# Substitutions in a minibinder against a YCII-related domain-containing protein

Target, a YCII-related domain-containing protein: MAWFIKTETFRWPHSQLLPHLRAHHRWVERLRGEGVVISSGYLVDDESRPGGGGLLLLQAEDHAAAEALVRQDPMVLSGGVDWRLQGWKPAVGDLGVH

Starting minibinder, 79 residues: SNMTKADEIAIAYNKITEEYKNGEIDDEELIEALEEFIETYKKDFEKAENGEFEDEVDRWIILRVGQDAEKLLKEIKNK

Co-folded model of the target and the binder:
Amino acid sequence: MAWFIKTETFRWPHSQLLPHLRAHHRWVERLRGEGVVISSGYLVDDESRPGGGGLLLLQAEDHAAAEALVRQDPMVLSGGVDWRLQGWKPAVGDLGVH
Amino acid sequence: SNMTKADEIAIAYNKITEEYKNGEIDDEELIEALEEFIETYKKDFEKAENGEFEDEVDRWIILRVGQDAEKLLKEIKNK
């Protein structure tokens, strides 16, 4: 198992993304119920206000497996975000990720 | 089934921006609509700023829509 980070930038206004964001949260909760190690959060600006993007942190077997999961994300499926998937190798720190 | 405050605010904002995009209202009408929208939901934006919403998705949406409205208003006034 390896760690991956999916970052996204909203192309559409938040008001148009709301139903997809609600679906995204349900999708993440469903995966967690299935035993997937996954966490979703919002990216913020310098004042901790909504920054127009998100970050998904997940474990998967490899990059192909991570991409297969990410392409099911309701935010990605909406067409309303630009996104990027990257592998992440924890090096220093103790936040309970390996 | 019940519409949340976040849903209400998002729908109201979407209506204004779609009317402007479709040419149904002009720049001056957009300014008036945005000013009325911001005043109508002022208390809800303040609640979101103060962390007084229980649902974080709703709070986040309200915060962002408020920011988008203020940004658009500023941009259109400086056009």
């Amino acid at each position: 198992m390896a760690w991956f980070i999916k970052t996204e930038t909203f192309r559409w206004p938040h008001s148009q993304l709301l139903p997809h964001l609600r679906a995204h949260h349900r999708w993440v909760e469903r995966l967690r119920g299935e035993g997937v190690v996954i966490s979703s959060g919002y990216l913020v600006d310098d004042e901790s206000r909504p920054g127009g993007g998100g970050l998904l942190l997940l474990q998967a077997e490899d990059h192909a497996a991570a991409e297969a999961l990410v392409r099911q994300d309701p935010m990605v499926l909406s067409g309303g975000v630009d996104w990027r998937l990257q592998g992440w190798k924890p090096a220093v720190g103790d936040l309970g990720v390996h | 089934s019940n519409m949340t405050k976040a849903d209400e605010i998002a729908i109201a904002y979407n209506k204004i921006t779609e009317e402007y995009k479709n040419g149904e209202i002009d720049d001056e009408e957009l300014i008036e609509a945005l000013e009325e929208f911001i005043e109508t939901y002022k208390k809800d934006f303040e609640k979101a700023e103060n962390g007084e919403f229980e649902d974080e998705v709703d709070r986040w949406i309200i915060l962002r829509v408020g920011q988008d409205a203020e940004k658009l208003l500023k941009e259109i006034k400086n056009k």

The site had two parts: a helical stretch of the target carrying His14, Ser15, Gln16, Leu18, Leu21, Arg22 and His25, and a strand and loop carrying Tyr42, Val44, Arg49 and Pro50. In the starting design, binder helix 1 met target Ser15 and Arg22, helix 2 reached target Arg49, and helix 3 lay across both parts.

All structures and outcomes described here were predicted by computation, not measured. Each mutant was made from, and compared with, the best design up to that point, called the working design. Residues below belong to the binder unless marked as the target's.

(1) Asn14 to Gln and Asp68 to Leu were assessed together, and predicted binding was weaker than that of the working design. Asn14, on helix 1, had rested against target Ser15 and hydrogen-bonded to its side chain and backbone. Asp68, on helix 3, had only grazed target His14. The mutant could not be placed reliably on the target. The extra methylene of glutamine may have pushed the amide past its partners, although the two substitutions were not separated.

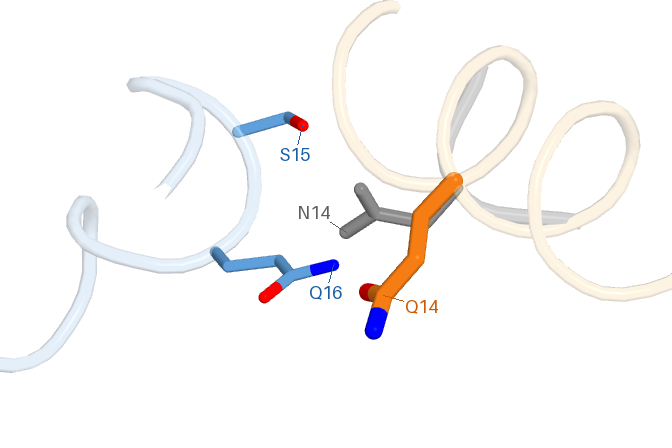
Asn14 to Gln near target Ser15 and Gln16, with the mutant laid onto the earlier design's pose, the old side chain in gray, the new one in orange and target residues in blue. Here and below, any dashes link polar atoms that lie close in one sampled model; only those that persist from model to model count as bonds in the text.

(2) Glu49 to Gln with Leu63 to Ile left modelled binding about the same. On helix 2, Glu49 had formed a salt bridge with target Arg49, whereas the neutral glutamine held no lasting contact. On helix 3, Leu63 had leaned on target Pro50, which isoleucine only brushed. Neither the salt bridge nor close packing at position 63 appeared essential, and the working design was unchanged.

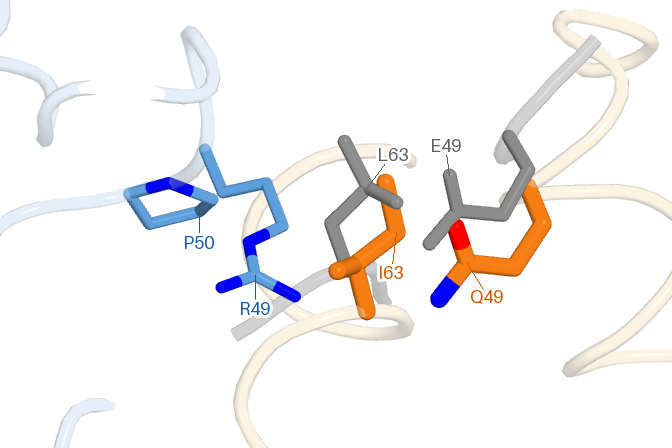
Leu63 to Ile and Glu49 to Gln, with target Arg49 and Pro50.

(3) Asn14 to Tyr was examined next. The prediction was reduced binding. No dependable bound arrangement emerged, so the tyrosine's contacts were unknown. A bulky aromatic ring probably could not reproduce the hydrogen bonds that the short amide had made with target Ser15.

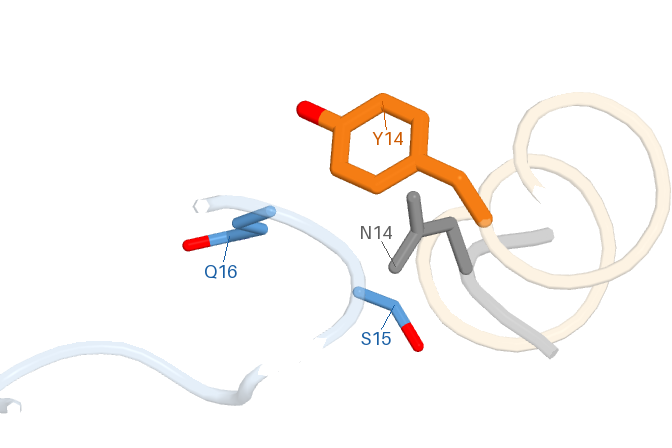
Asn14 to Tyr, with target Ser15 and Gln16.

(4) For Asp7 to Tyr with Trp60 to Phe, computed binding was weaker than that of the working design. Asp7, on helix 1, had formed a salt bridge with target Arg22, and Trp60, on helix 3, had lain against target Tyr42, Val44, Arg49 and Pro50. The mutant's position on the target was uncertain. Losing the charge, shrinking the ring or both could have been responsible.

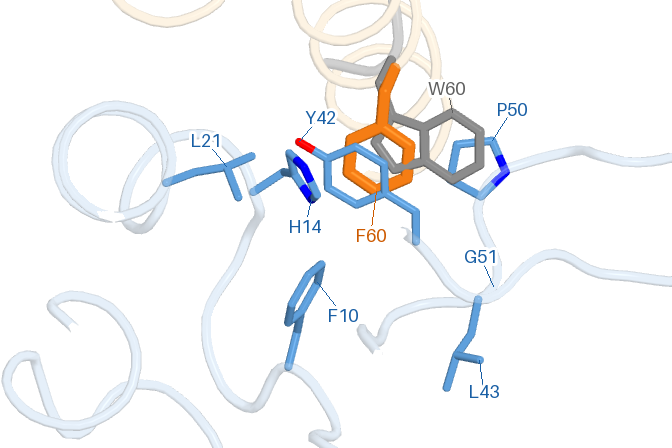
Trp60 to Phe, with target residues including His14, Leu21, Tyr42 and Pro50.

(5) Asp7 to Ser on its own made modelled binding worse, and the complex had no well-defined arrangement. Serine is polar, but it is shorter than aspartate and uncharged, so it cannot form a salt bridge with target Arg22. This suggested that the position needed an acid and that polarity alone was not enough.

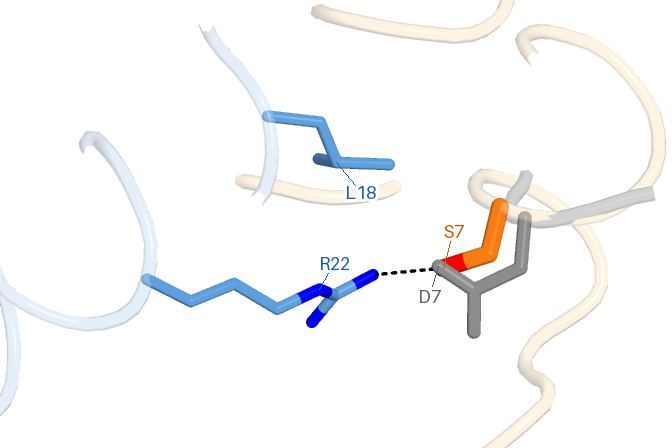
Asp7 to Ser, with target Leu18 and Arg22.

(6) Val57 to Ser and Gln67 to Arg, both on helix 3, were tried together. The prediction was reduced binding. Val57 had sat against target His25 and Gln67 against target Arg49, but the new contacts could not be established. Serine may have given up useful nonpolar surface, and arginine may have been repelled by target Arg49.

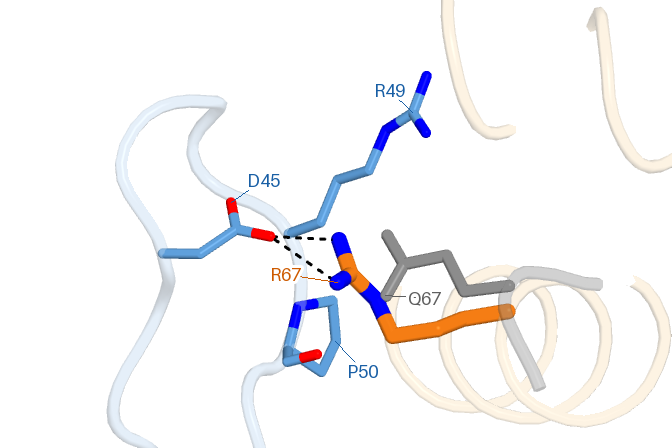
Gln67 to Arg, with target Asp45, Arg49 and Pro50.

(7) The Asn14 to Ala mutant was predicted to bind more weakly than the working design. It could not be positioned with confidence, and its methyl side chain had no way to hydrogen-bond with target Ser15. Longer, bulkier and smaller replacements had now all accompanied losses, suggesting that both the reach and the amide of asparagine mattered.

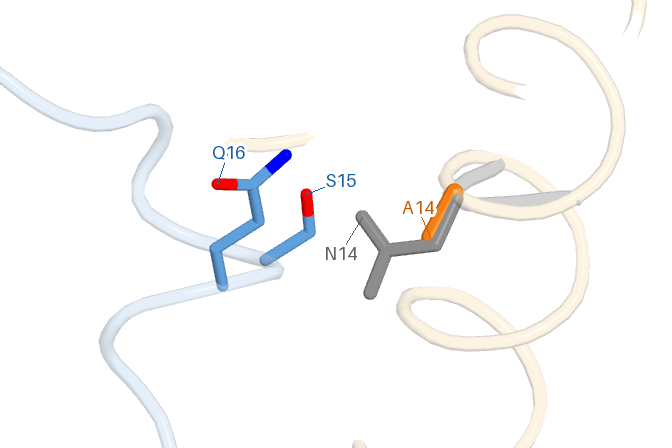
Asn14 to Ala, laid onto the earlier design's pose, with target Ser15 and Gln16.

(8) Ile61 to Ser with Arg64 to Ala, both on helix 3, made modelled binding far better. Ile61 had touched target His14, Leu18 and Leu21, of which serine kept only Leu18. Ala64 still met target His14 and Pro50, without the arginine's hydrogen bond to the Pro50 backbone. Nearby, Val65 gained contact with target His14, and Gln67 settled against target Pro50 and hydrogen-bonded to its backbone. Smaller side chains may have let the helix seat more snugly, though neither substitution could be credited alone. This mutant became the working design.

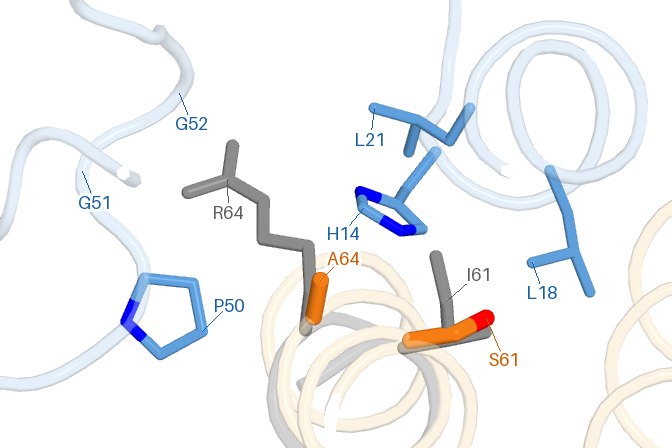
Arg64 to Ala and Ile61 to Ser, with target residues including His14, Leu18, Leu21 and Pro50.

(9) Ala6 to Tyr was combined with Trp60 to Leu. The prediction was greatly reduced binding, with no reliable placement on the target. Ala6, on helix 1, had been just within reach of target Leu18 and Arg22, where a tyrosine might not have fitted. Leucine also offered much less surface than tryptophan to the patch around target Tyr42 and Pro50. Either could have caused the loss.

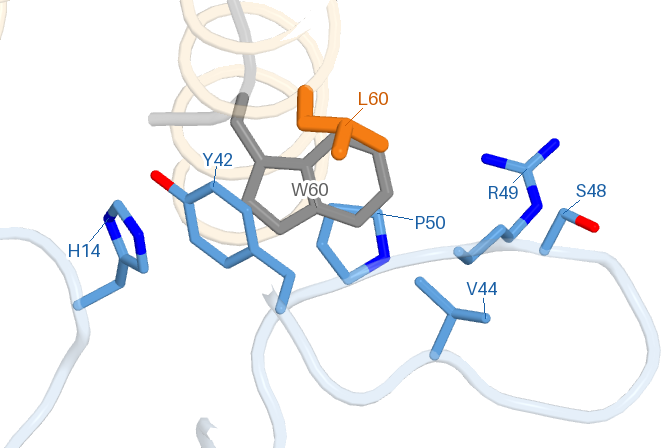
Trp60 to Leu, with target residues including Tyr42, Val44, Arg49 and Pro50.

(10) With Trp60 to Ser alone, expected binding was weaker than that of the working design. Serine still touched target Tyr42 and Pro50 but no longer reached target Val44 or Arg49. The contacts that Val65 and Gln67 had gained in mutant 8 also disappeared. Glu56 now touched and hydrogen-bonded to target Tyr42, and Ser61 hydrogen-bonded to target His14, but these gains did not compensate. The broad indole ring seemed both to cover the target's strand and loop and to position the rest of helix 3.

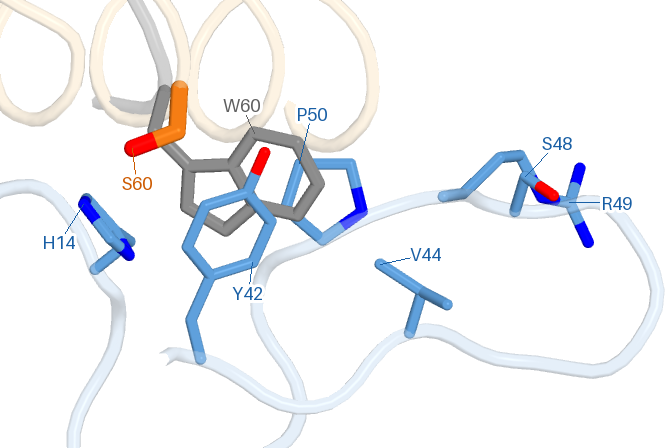
Trp60 to Ser, with target residues including Tyr42, Val44, Arg49 and Pro50.

(11) Glu49 to Val with Ala64 to Leu made modelled binding far worse. Val49 lost the salt bridge to target Arg49. Leu64 kept target His14 and Pro50 and reached target Gly51, while Ser61 gained a hydrogen bond to target His14. However, Trp60, Val65 and Gln67 lost their packing against target Arg49, His14 and Pro50, respectively. Since the salt bridge had seemed dispensable in mutant 2, the likelier cause was leucine propping helix 3 away from the surface.

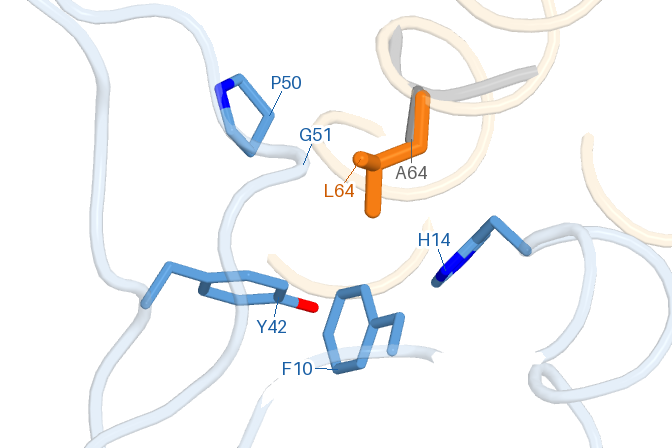
Ala64 to Leu, with target residues including His14, Pro50 and Gly51.

(12) Glu56 to Asp was examined on helix 3. The prediction was essentially unchanged binding. Neither acid kept a stable contact with the target, so shortening the side chain while retaining its charge presumably disturbed little. The substitution was not carried forward.

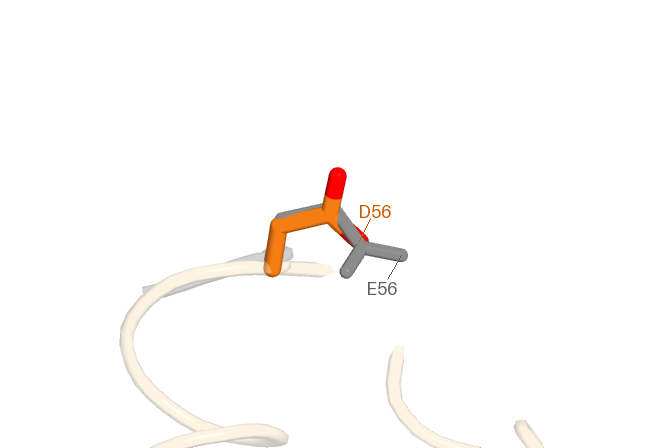
Glu56 to Asp, with no target residue near enough to be drawn.

(13) For Ala6 to Tyr with Glu49 to Gln, computed binding was far weaker than that of the working design. No trustworthy complex was obtained. Gln49 could not keep the salt bridge to target Arg49, but it had been tolerated in mutant 2, whereas Tyr6 had also accompanied the large loss in mutant 9. Crowding by tyrosine near target Leu18 and Arg22 was therefore the more plausible explanation.

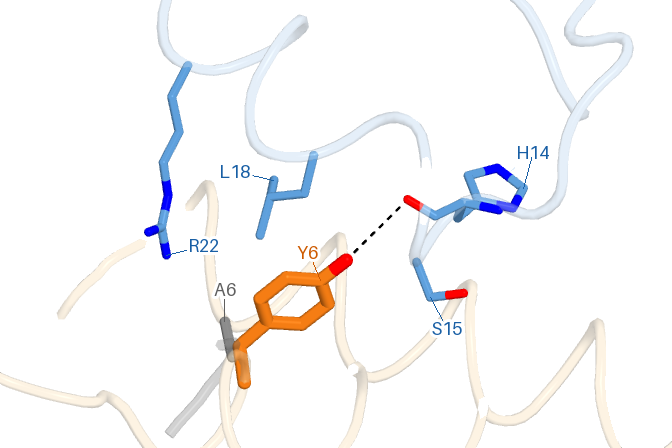
Ala6 to Tyr, with target His14, Ser15, Leu18 and Arg22.

(14) Leu63 to Met with Val65 to Ile, both on helix 3, made modelled binding better. The partners stayed the same: Met63 lay against target Pro50, and Ile65 against target His14 and Ser15. Ser61 lost its contact with target Leu18. The contacts alone did not explain the gain, though flexible methionine or slightly larger isoleucine may have filled the existing space better. Both substitutions entered the working design.

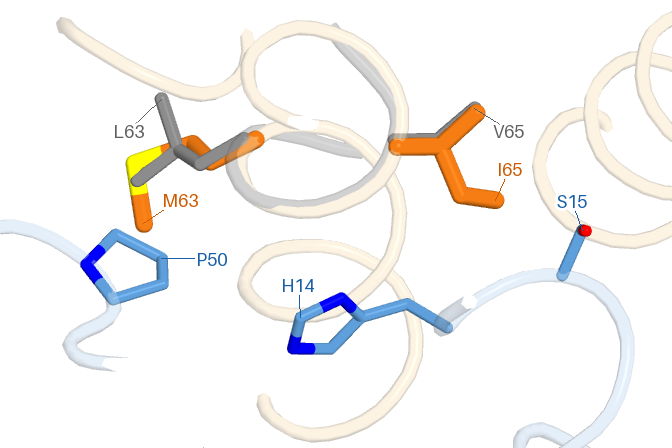
Val65 to Ile and Leu63 to Met, with target His14, Ser15 and Pro50.

(15) Glu49 to Gln was paired with Ala64 to Tyr. The prediction was greatly reduced binding. Tyr64 kept target His14 and Pro50, added target Phe10, Tyr42 and Gly52, and hydrogen-bonded to the backbone of target Gly51, Gly52 and Gly53. Meanwhile, target Arg49 lost both its salt bridge to the binder and its contact with Trp60. As in mutant 11, a larger residue at position 64 reached more of the target but probably unsettled the surrounding fit, although both mutants also changed Glu49.

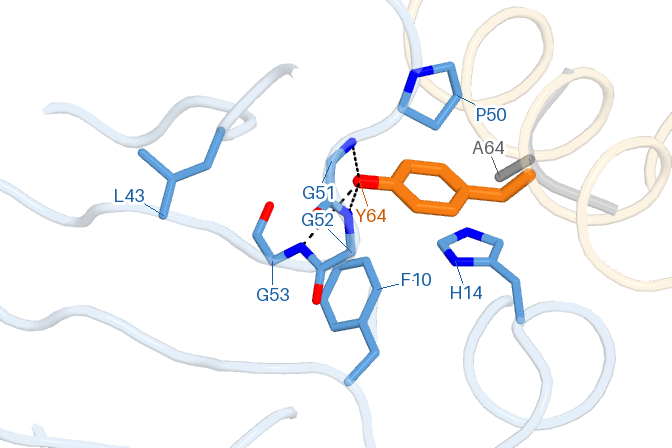
Ala64 to Tyr, with target residues including Phe10, His14, Pro50 and Gly51 through Gly53.

(16) The Val57 to Phe mutant was predicted to bind more strongly than the working design. Valine, on helix 3, had by this stage been touching target Leu21 and His25. Phenylalanine kept both and extended to target Leu18 and Arg22. The ring probably helped by covering more of the nonpolar face of the target's helix, and it was carried forward.

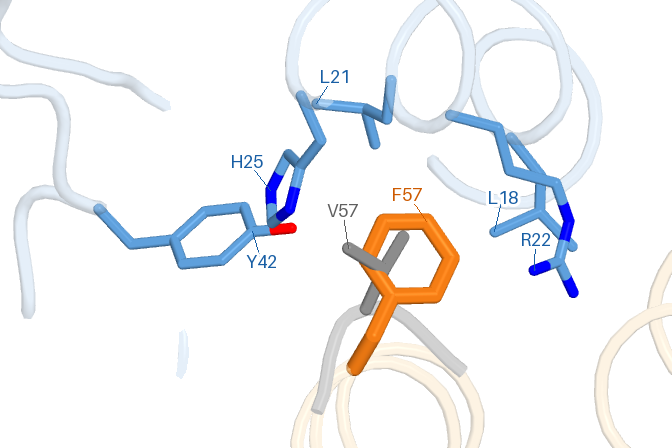
Val57 to Phe, with target Leu18, Leu21, Arg22, His25 and Tyr42.

(17) Asp7 to Glu with Lys43 to Glu left modelled binding about the same. Glu7 preserved the salt bridge with target Arg22, although Thr4 lost its hydrogen bond to that residue. Position 43, on helix 2, had no persistent target contact before or after. Together with mutant 5, this suggested that charge mattered more than length at position 7. Neither substitution was kept.

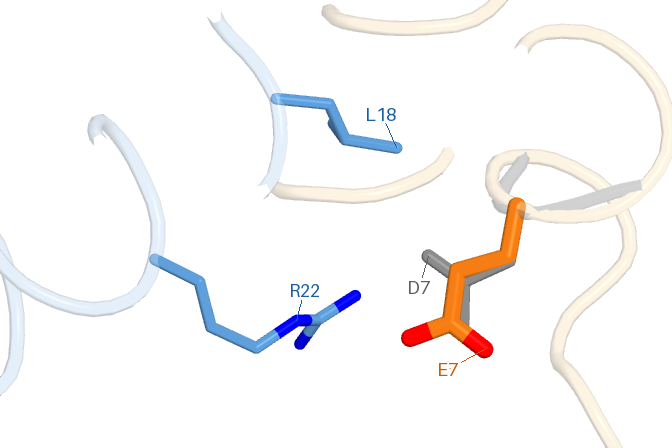
Asp7 to Glu, with target Leu18 and Arg22.

The best design overall was mutant 16: SNMTKADEIAIAYNKITEEYKNGEIDDEELIEALEEFIETYKKDFEKAENGEFEDEFDRWSIMAIGQDAEKLLKEIKNK

It carried Val57 to Phe, Ile61 to Ser, Leu63 to Met, Arg64 to Ala and Val65 to Ile, all on helix 3. Its predicted binding was far better than that of the starting design, and its interface was modelled with confidence.

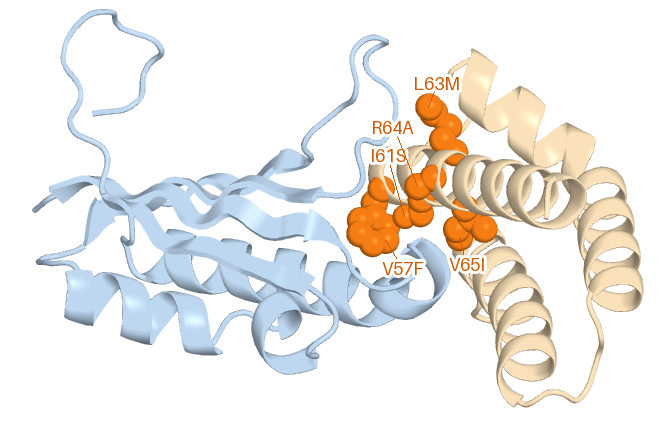
The final complex, with the target in pale blue, the binder in pale orange and the side chains that differ from the start as orange spheres.

On helix 1, the predictions favored specific polar anchors: asparagine at position 14 to hydrogen-bond with target Ser15 and the adjoining backbone, and an acid at position 7 to pair with target Arg22. Thr4 and Asp58 also engaged that arginine, though they were never varied.

On helix 3, they favored large aromatics at positions 57 and 60, with phenylalanine over the target's helix and tryptophan over its strand and loop. Small residues at 61 and 64 were favored as a pair facing target His14 and Pro50, as were the medium-sized nonpolar Met63 and Ile65 beside them. The salt bridge from Glu49 appeared optional and was absent from the final interface.

The predictions argued against replacing Asn14, removing the charge at position 7 or shrinking Trp60. On the less direct evidence of paired substitutions, they also disfavored bulky side chains at positions 6 and 64, even where the larger residue at 64 touched more of the target.